Substitutions in a minibinder against an Hpt domain-containing protein from Betaproteobacteria

Target: MTDLADFEAKLKLLNAAYIADLPDRLQQIEQEWGQWPLDAWDDERFQTLHRMVHSLTGSGKTFGFALLSEVARTLEEYLKSLAQAKSVPGEEQRKRIKILLENLHQAIRQG

Starting binder, 74 residues: LSPFLRPLLVYLRPAYPEWMAEVEEEAEEIEEALGEEGEEIIEEKRASEESAFLFGAGDIYELAQRVDAAQAAQ

Computed backbone of the complex, before any changes:
């Protein structure tokens, strides 16, 4: 790369590709959450969902999507608190996670 | 050698120290609130944020490879 304008143009394409990819990322997170068992703690499902959200926390902050990264961080930390306690999510915890997932959807729409 | 990917890595490198400076600011607040009891929380926070940066950087690099490949095919 020797031309600043060429680099900046490709960077804009990269940002646009990231934005276009976000709905699919969220759908994967929602699908993983939808598979959580109701009757026993499942570490493997926690690790899978956590990795998805953790990656979104990182990429969101790096791409300058501060609200997205903050909401993802909040969800990640909530999931970790459940994992620490090995607490099977009950009705209240599931409602809280659903709200946090909705906040992720809203953060993507606001950019 | 890709003329996009190498400059991208250089472009992203300064984000790490800026990110970790924010984490250290937060760590100081935790230490003021909890003293020595906050040390384990601070260490987990540092590790988690460093991991988030690295995972995010990896995602960005993989996406950049796809963008670069798509343009080469045009």
């Amino acid at each position: 790369m020797t031309d600043l304008a060429d680099f900046e143009a490709k960077l804009k394409l990269l940002n646009a590709a990231y934005i276009a990819d976000l709905p699919d990322r969220l759908q994967q997170i929602e699908q993983e959450w939808g598979q959580w068992p109701l009757d026993a703690w499942d570490d493997e499902r926690f690790q899978t969902l956590h990795r998805m959200v953790h990656s979104l926390t990182g990429s969101g902050k790096t791409f300058g999507f501060a609200l997205l990264s903050e909401v993802a961080r909040t969800l990640e930390e909530y999931l970790k608190s459940l994992a620490q306690a090995k607490s099977v999510p009950g009705e209240e915890q599931r409602k809280r996670i659903k709200i946090l997932l909705e906040n992720l959807h809203q953060a993507i729409r606001q950019g | 050698l890709s003329p996009f990917l190498r400059p991208l890595l250089v472009y992203l490198r300064p984000a790490y120290p800026e990110w970790m400076a924010e984490v250290e600011e937060e760590a100081e607040e935790i230490e003021e609130a909890l003293g020595e009891e906050g040390e384990e929380i601070i260490e987990e926070k540092r590790a988690s944020e460093e991991s988030a940066f690295l995972f995010g950087a990896g995602d960005i690099y993989e996406l950049a490879q796809r963008v670069d490949a798509a343009q080469a095919a045009q």

Every structure and binding outcome here comes from prediction, not measurement.

The first variant puts tyrosine in place of the binder's Phe53 and valine in place of Ile60. The pair likely disfavors complex formation. In the starting design, Phe53 only grazes the target's Thr62, while Ile60 rests against Thr62 and Phe63. The variant cannot be placed reliably, so the cause is unclear, and the starting binder remains the working design.

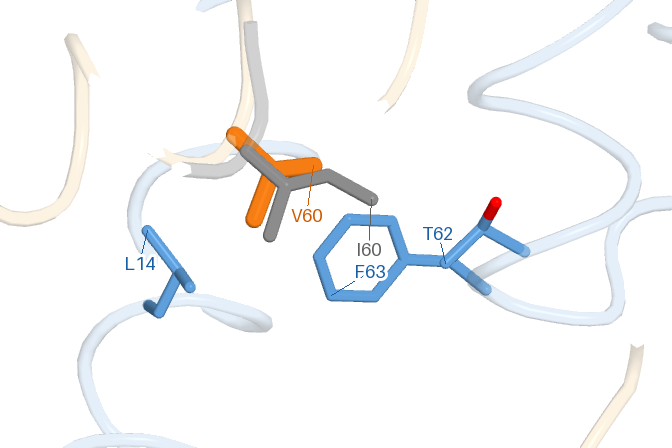
Valine in place of Ile60 near the target's Leu14, Thr62 and Phe63, with the old side chain gray, the new one orange and target residues blue. The close-ups each come from a single predicted structure, whose polar contacts are dashed; the discussion ignores those that don't recur across predictions.

With aspartate in place of Phe4 and threonine in place of Gln71, the binder likely ranks below the working design. Phe4 lies against the target's Phe7, Lys10 and Leu11, and Gln71 against Lys10 and Leu13. No dependable complex emerges. A carboxylate probably suits this largely nonpolar patch poorly, though the shorter threonine may also contribute.

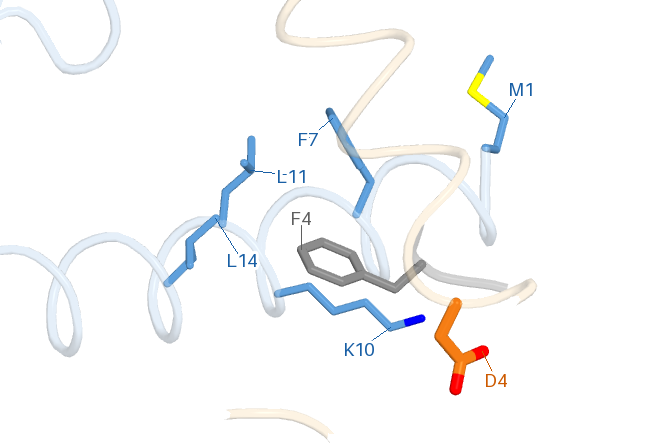
Aspartate in place of Phe4, near the target's Phe7, Lys10 and Leu11.

On this prediction, phenylalanine in place of Tyr11 and tyrosine in place of Trp19 would make binding stronger. Tyr11 touches the target's Phe7 and Leu11, whereas Phe11 meets Leu11, Thr62 and Phe63. Tyr19 keeps the tryptophan's contacts with the target's Gly58 and Lys61. The binder's Glu22 now also packs against Lys61 and its Ala52 against Thr57, although some contacts with the target's Phe7 and Leu14 go. The smaller rings may let the helices settle more closely. Both substitutions enter the working design.

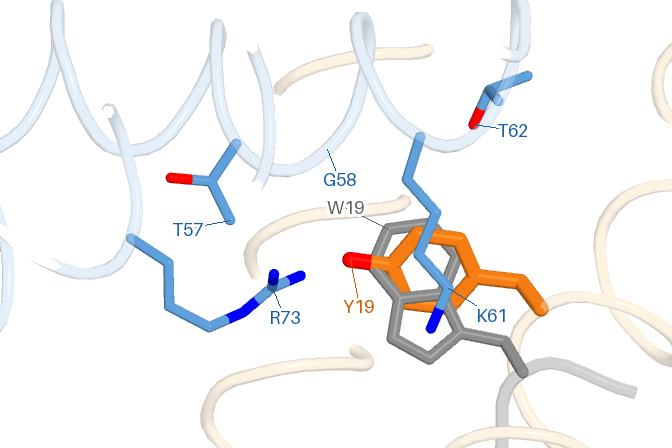
Tyrosine in place of Trp19, near the target's Gly58, Lys61 and Thr62.

Next come aspartate in place of Pro7 and glutamine in place of Ser51. The predicted hold on the target is much looser. Asp7 still touches the target's Phe7 but loses the proline's contact with Lys10. Gln51 stays against the target's His54 without the serine's hydrogen bond, perhaps because its polar end reaches too far. The recently gained packing on the target's Thr57, Lys61 and Thr62 also disappears.

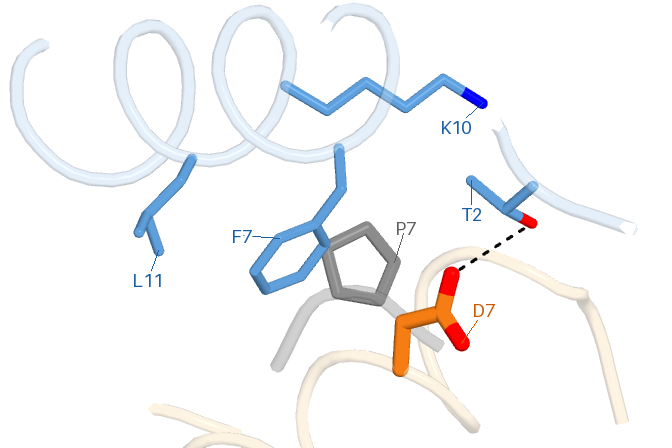
Aspartate in place of Pro7, near the target's Phe7, Lys10 and Leu11.

Once tyrosine goes in place of Arg13 and valine in place of Ala27, the binder is expected to grip more tightly than the working design. Neither position, both in the first helix, touches the target steadily before or after. The binder's Leu63 gains packing on the target's Asp21, while its Glu26 comes near the like-charged Glu70. These shifts hardly explain the gain, which may arise within the binder's fold. Both substitutions are kept.

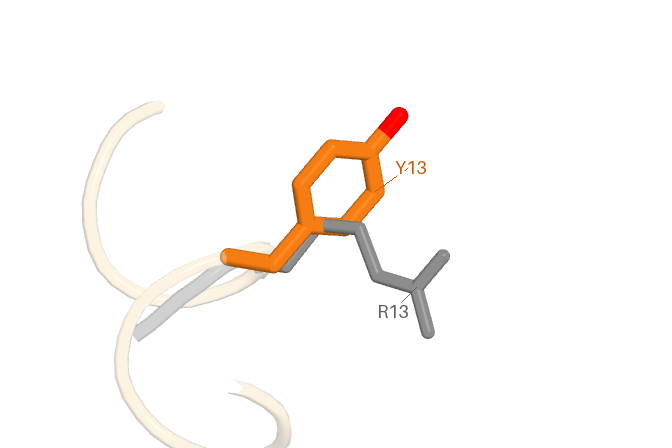
Tyrosine in place of Arg13, with no target residue close enough to draw.

Predicted binding after putting tryptophan in place of Tyr19 and glutamate in place of Phe55 is weaker. Trp19 still meets the target's Gly58 and Lys61, but the neighboring packing by the binder's Glu22 and Ala52 vanishes, having first appeared alongside Tyr19. Phe55 spans the target's Arg51, His54 and Ser55; Glu55 retains His54 and makes a backbone hydrogen bond with Ser55, but leaves Arg51. A broad ring seems to cover this polar surface better, though the tryptophan may share the blame.

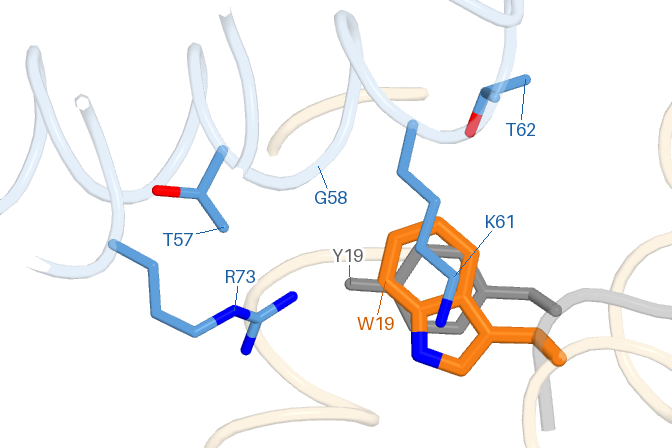
Tryptophan in place of Tyr19, near the target's Thr57, Gly58 and Lys61.

Histidine in place of Arg6, with methionine in place of Ala52, likely disfavors complex formation strongly. Arg6 lies against the target's Phe7. Ala52 sits against His54 and Thr57 of the target, close enough for a backbone hydrogen bond to His54. The variant has no trustworthy placement. Methionine may be too long for such a close approach, but its effect cannot be separated from the histidine's.

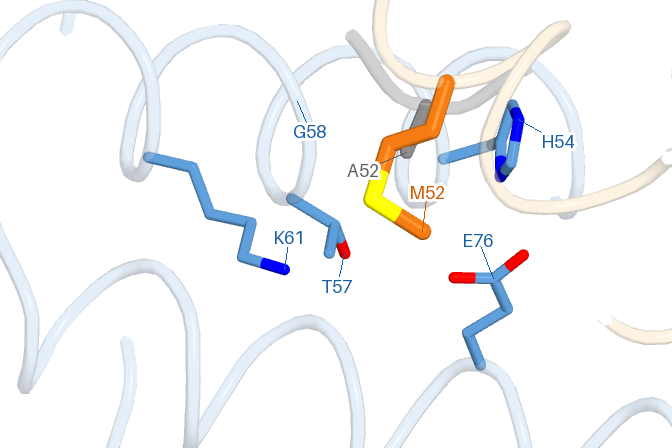
Methionine in place of Ala52, near the target's His54, Thr57 and Gly58.

With aspartate in place of Phe11 and phenylalanine in place of Gly56, the binder likely ranks far below the working design. Phe11 occupies the patch formed by the target's Leu11, Thr62 and Phe63, and Gly56 just brushes its Ser55, Gly58 and Ser59. No reliable complex is found. Either substitution could be responsible, since one brings charge to a mostly nonpolar site and the other adds a ring where there is probably little room.

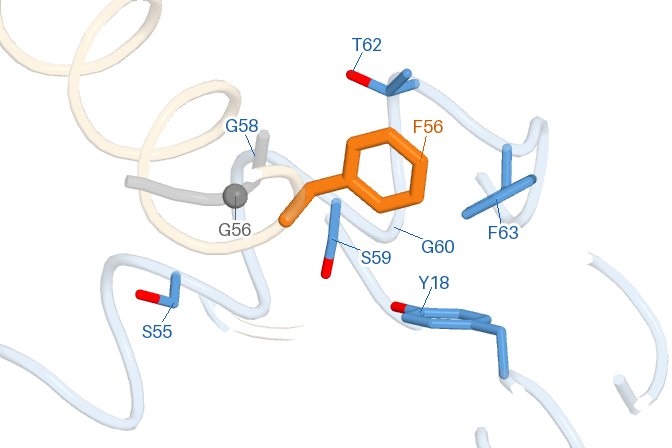
Phenylalanine in place of Gly56, laid onto the earlier design's pose near the target's Ser55, Gly58 and Ser59.

On this prediction, arginine in place of Leu63 and glycine in place of Ala64 would make binding much weaker. Leu63 nestles among the target's Leu14, Ala17, Tyr18 and Asp21, while Ala64 only skims Leu14. The variant's position is uncertain. Arginine plausibly fits the leucine's largely nonpolar seat badly, despite the nearby aspartate, and glycine may destabilize the second helix.

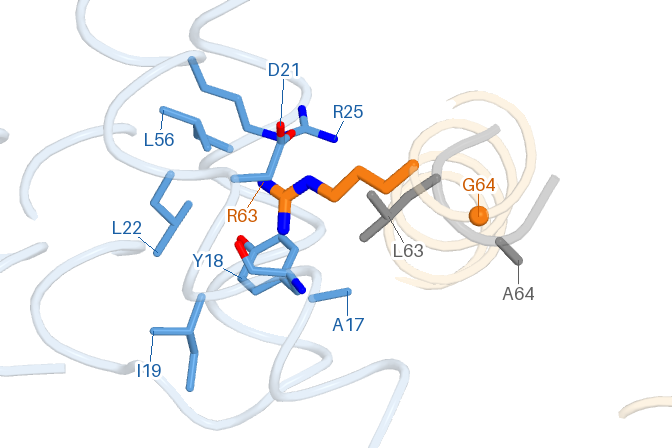
Arginine in place of Leu63 and glycine in place of Ala64, laid onto the earlier design's pose near the target's Ala17, Tyr18 and Asp21.

The next variant has leucine in place of Val10 and arginine in place of Glu49. Its modelled hold is much looser. Leu10 loses the valine's contact with the target's Phe7. Glu49 forms a salt bridge with the target's Arg73, whereas Arg49 puts a positive charge beside it. Turning attraction into repulsion is the more obvious explanation, although packing on the target's Lys10 and Asp21 is also lost.

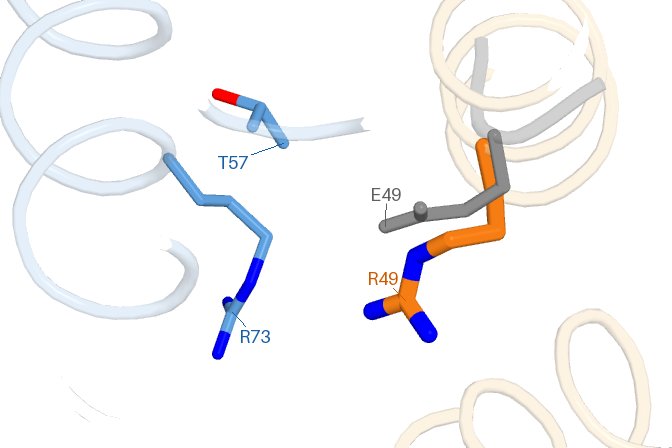
Arginine in place of Glu49, near the target's Thr57 and Arg73.

With phenylalanine in place of Pro7 and isoleucine in place of Val10, the binder is expected to grip about as tightly as the working design. The new ring makes no lasting contact, giving up the proline's packing on the target's Phe7 and Lys10. Ile10, branched near the backbone like valine, stays against the target's Phe7. The proline's contacts thus seem dispensable here. Neither substitution is kept.

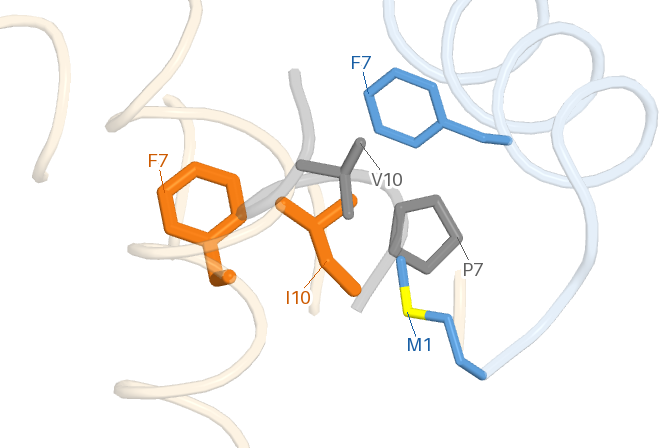
Phenylalanine in place of Pro7 and isoleucine in place of Val10 near the target's Met1 and Phe7, with the old binder laid onto the new pose.

Computed binding after putting phenylalanine in place of Asp59 and alanine in place of Ile60 is about the same. Asp59 makes a salt bridge with the target's Arg25 and a hydrogen bond to Ser55; Phe59 exchanges these for packing against Tyr18 and Arg25. Ala60 still touches the target's Phe63 but loses the isoleucine's contact with Ser59. The ring's added surface may offset these losses. The working design is unchanged.

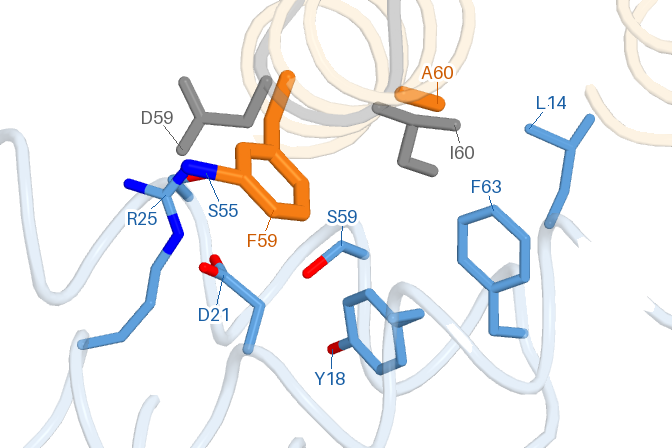
Phenylalanine in place of Asp59 and alanine in place of Ile60, near the target's Tyr18, Arg25, Ser55 and Phe63.

Leucine in place of Pro14, together with glutamate in place of Ala33, likely favors complex formation. Neither position makes steady contact with the target in either design. The target's Leu14 merely changes partners, from the binder's Leu63 to its Phe4, which explains little. Proline cannot donate a backbone hydrogen bond, so replacing it may steady the first helix. Both substitutions join the working design.

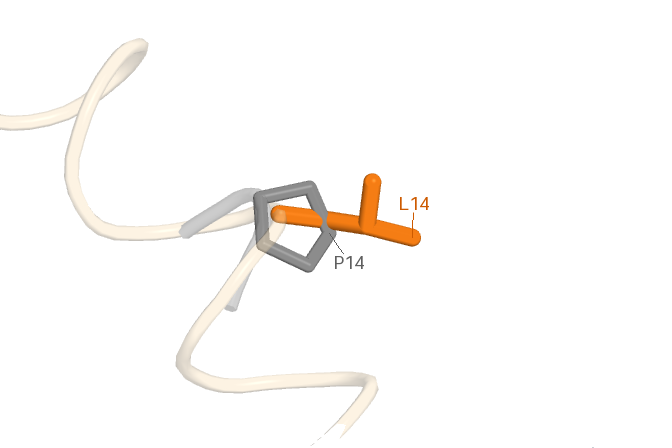
Leucine in place of Pro14, with no target residue near enough to show.

With phenylalanine in place of both Glu49 and Ile60, the binder likely ranks far below the working design. Phe49 lies against the target's Arg73 but cannot form a salt bridge, and a new one from the binder's Glu26 evidently does not rescue the variant. Phe60 adds the target's Tyr18 and Thr62 to the isoleucine's Ser59 and Phe63, yet may crowd the site. As with Arg49, removing the glutamate accompanies a large predicted loss.

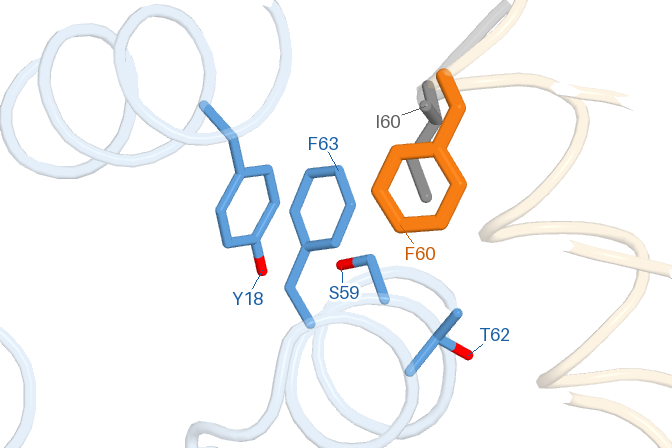
Phenylalanine in place of Ile60, near the target's Tyr18, Ser59, Thr62 and Phe63.

On this prediction, leucine in place of Glu26 and glutamate in place of Asp59 would make binding much weaker. Leucine removes a charge near the target's Glu70, and glutamate preserves the charge facing its Arg25, yet no credible placement results. The longer acid might misalign the bonds to the target's Arg25 and Ser55. However, the Phe59 variant manages without them, so the old contacts do not settle the cause.

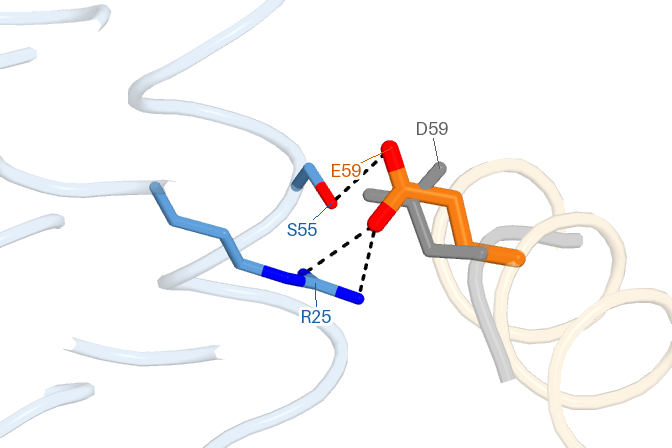
Glutamate in place of Asp59, near the target's Arg25 and Ser55.

Tyrosine goes in place of both Phe11 and Phe55. The predicted hold is neither appreciably tighter nor looser. Tyr11 keeps the target's Leu11 and Phe63, and trades packing on Thr62 for a hydrogen bond to its backbone. Tyr55 covers the target's Arg51, His54 and Ser55 as before. Both sites appear to accept a hydroxyl, and the working design keeps its phenylalanines.

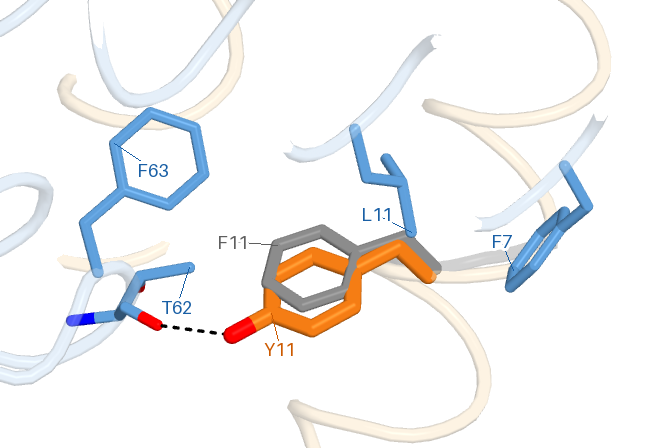
Tyrosine in place of Phe11, near the target's Leu11, Thr62 and Phe63.

The best design carries Phe11, Tyr13, Leu14, Tyr19, Val27 and Glu33. It is predicted to bind far better than the starting binder, with a confidently modelled interface.

Final binder: LSPFLRPLLVFLYLAYPEYMAEVEEEVEEIEEELGEEGEEIIEEKRASEESAFLFGAGDIYELAQRVDAAQAAQ

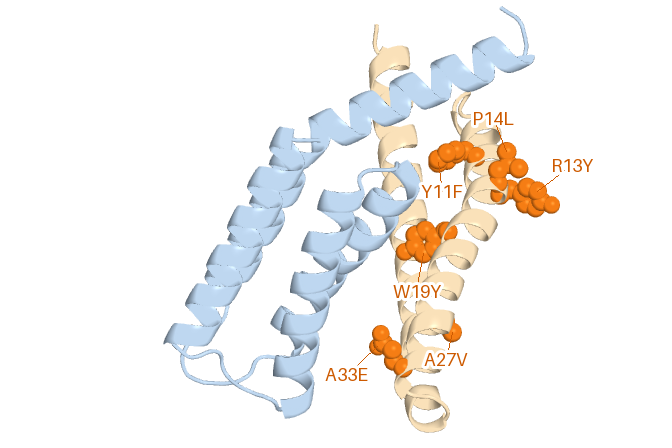
The whole final complex, with the target pale blue, the binder pale orange and side chains that differ from the start as orange spheres.

Because substitutions came in pairs, preferences at single positions remain inferences. In the binder's first helix, the predictions favor nonpolar Phe4 against the target's Lys10, Leu13 and Leu14, valine or isoleucine at position 10 against Phe7, and phenylalanine or tyrosine at 11 against Leu11 and Phe63. They lean toward tyrosine over tryptophan at 19, with Glu22 beside it pairing with the target's Lys61. Away from the interface, they favor Tyr13 with Val27, and Leu14 with Glu33.

In the second helix, they favor Glu49 opposite the target's Arg73, small Ser51 and Ala52 at its His54, an aromatic ring at 55 and glycine at 56. Asp59 with Ile60, or Phe59 with Ala60, suits the surface around the target's Arg25 and Phe63. Leu63 covers the target's Ala17 and Tyr18, and the untested Arg66 pairs with its Asp21. The predictions argue against charge at binder positions 4, 7, 11, 55 and 63, added bulk at 51, 52, 56 and 60, and loss of the acid at 49.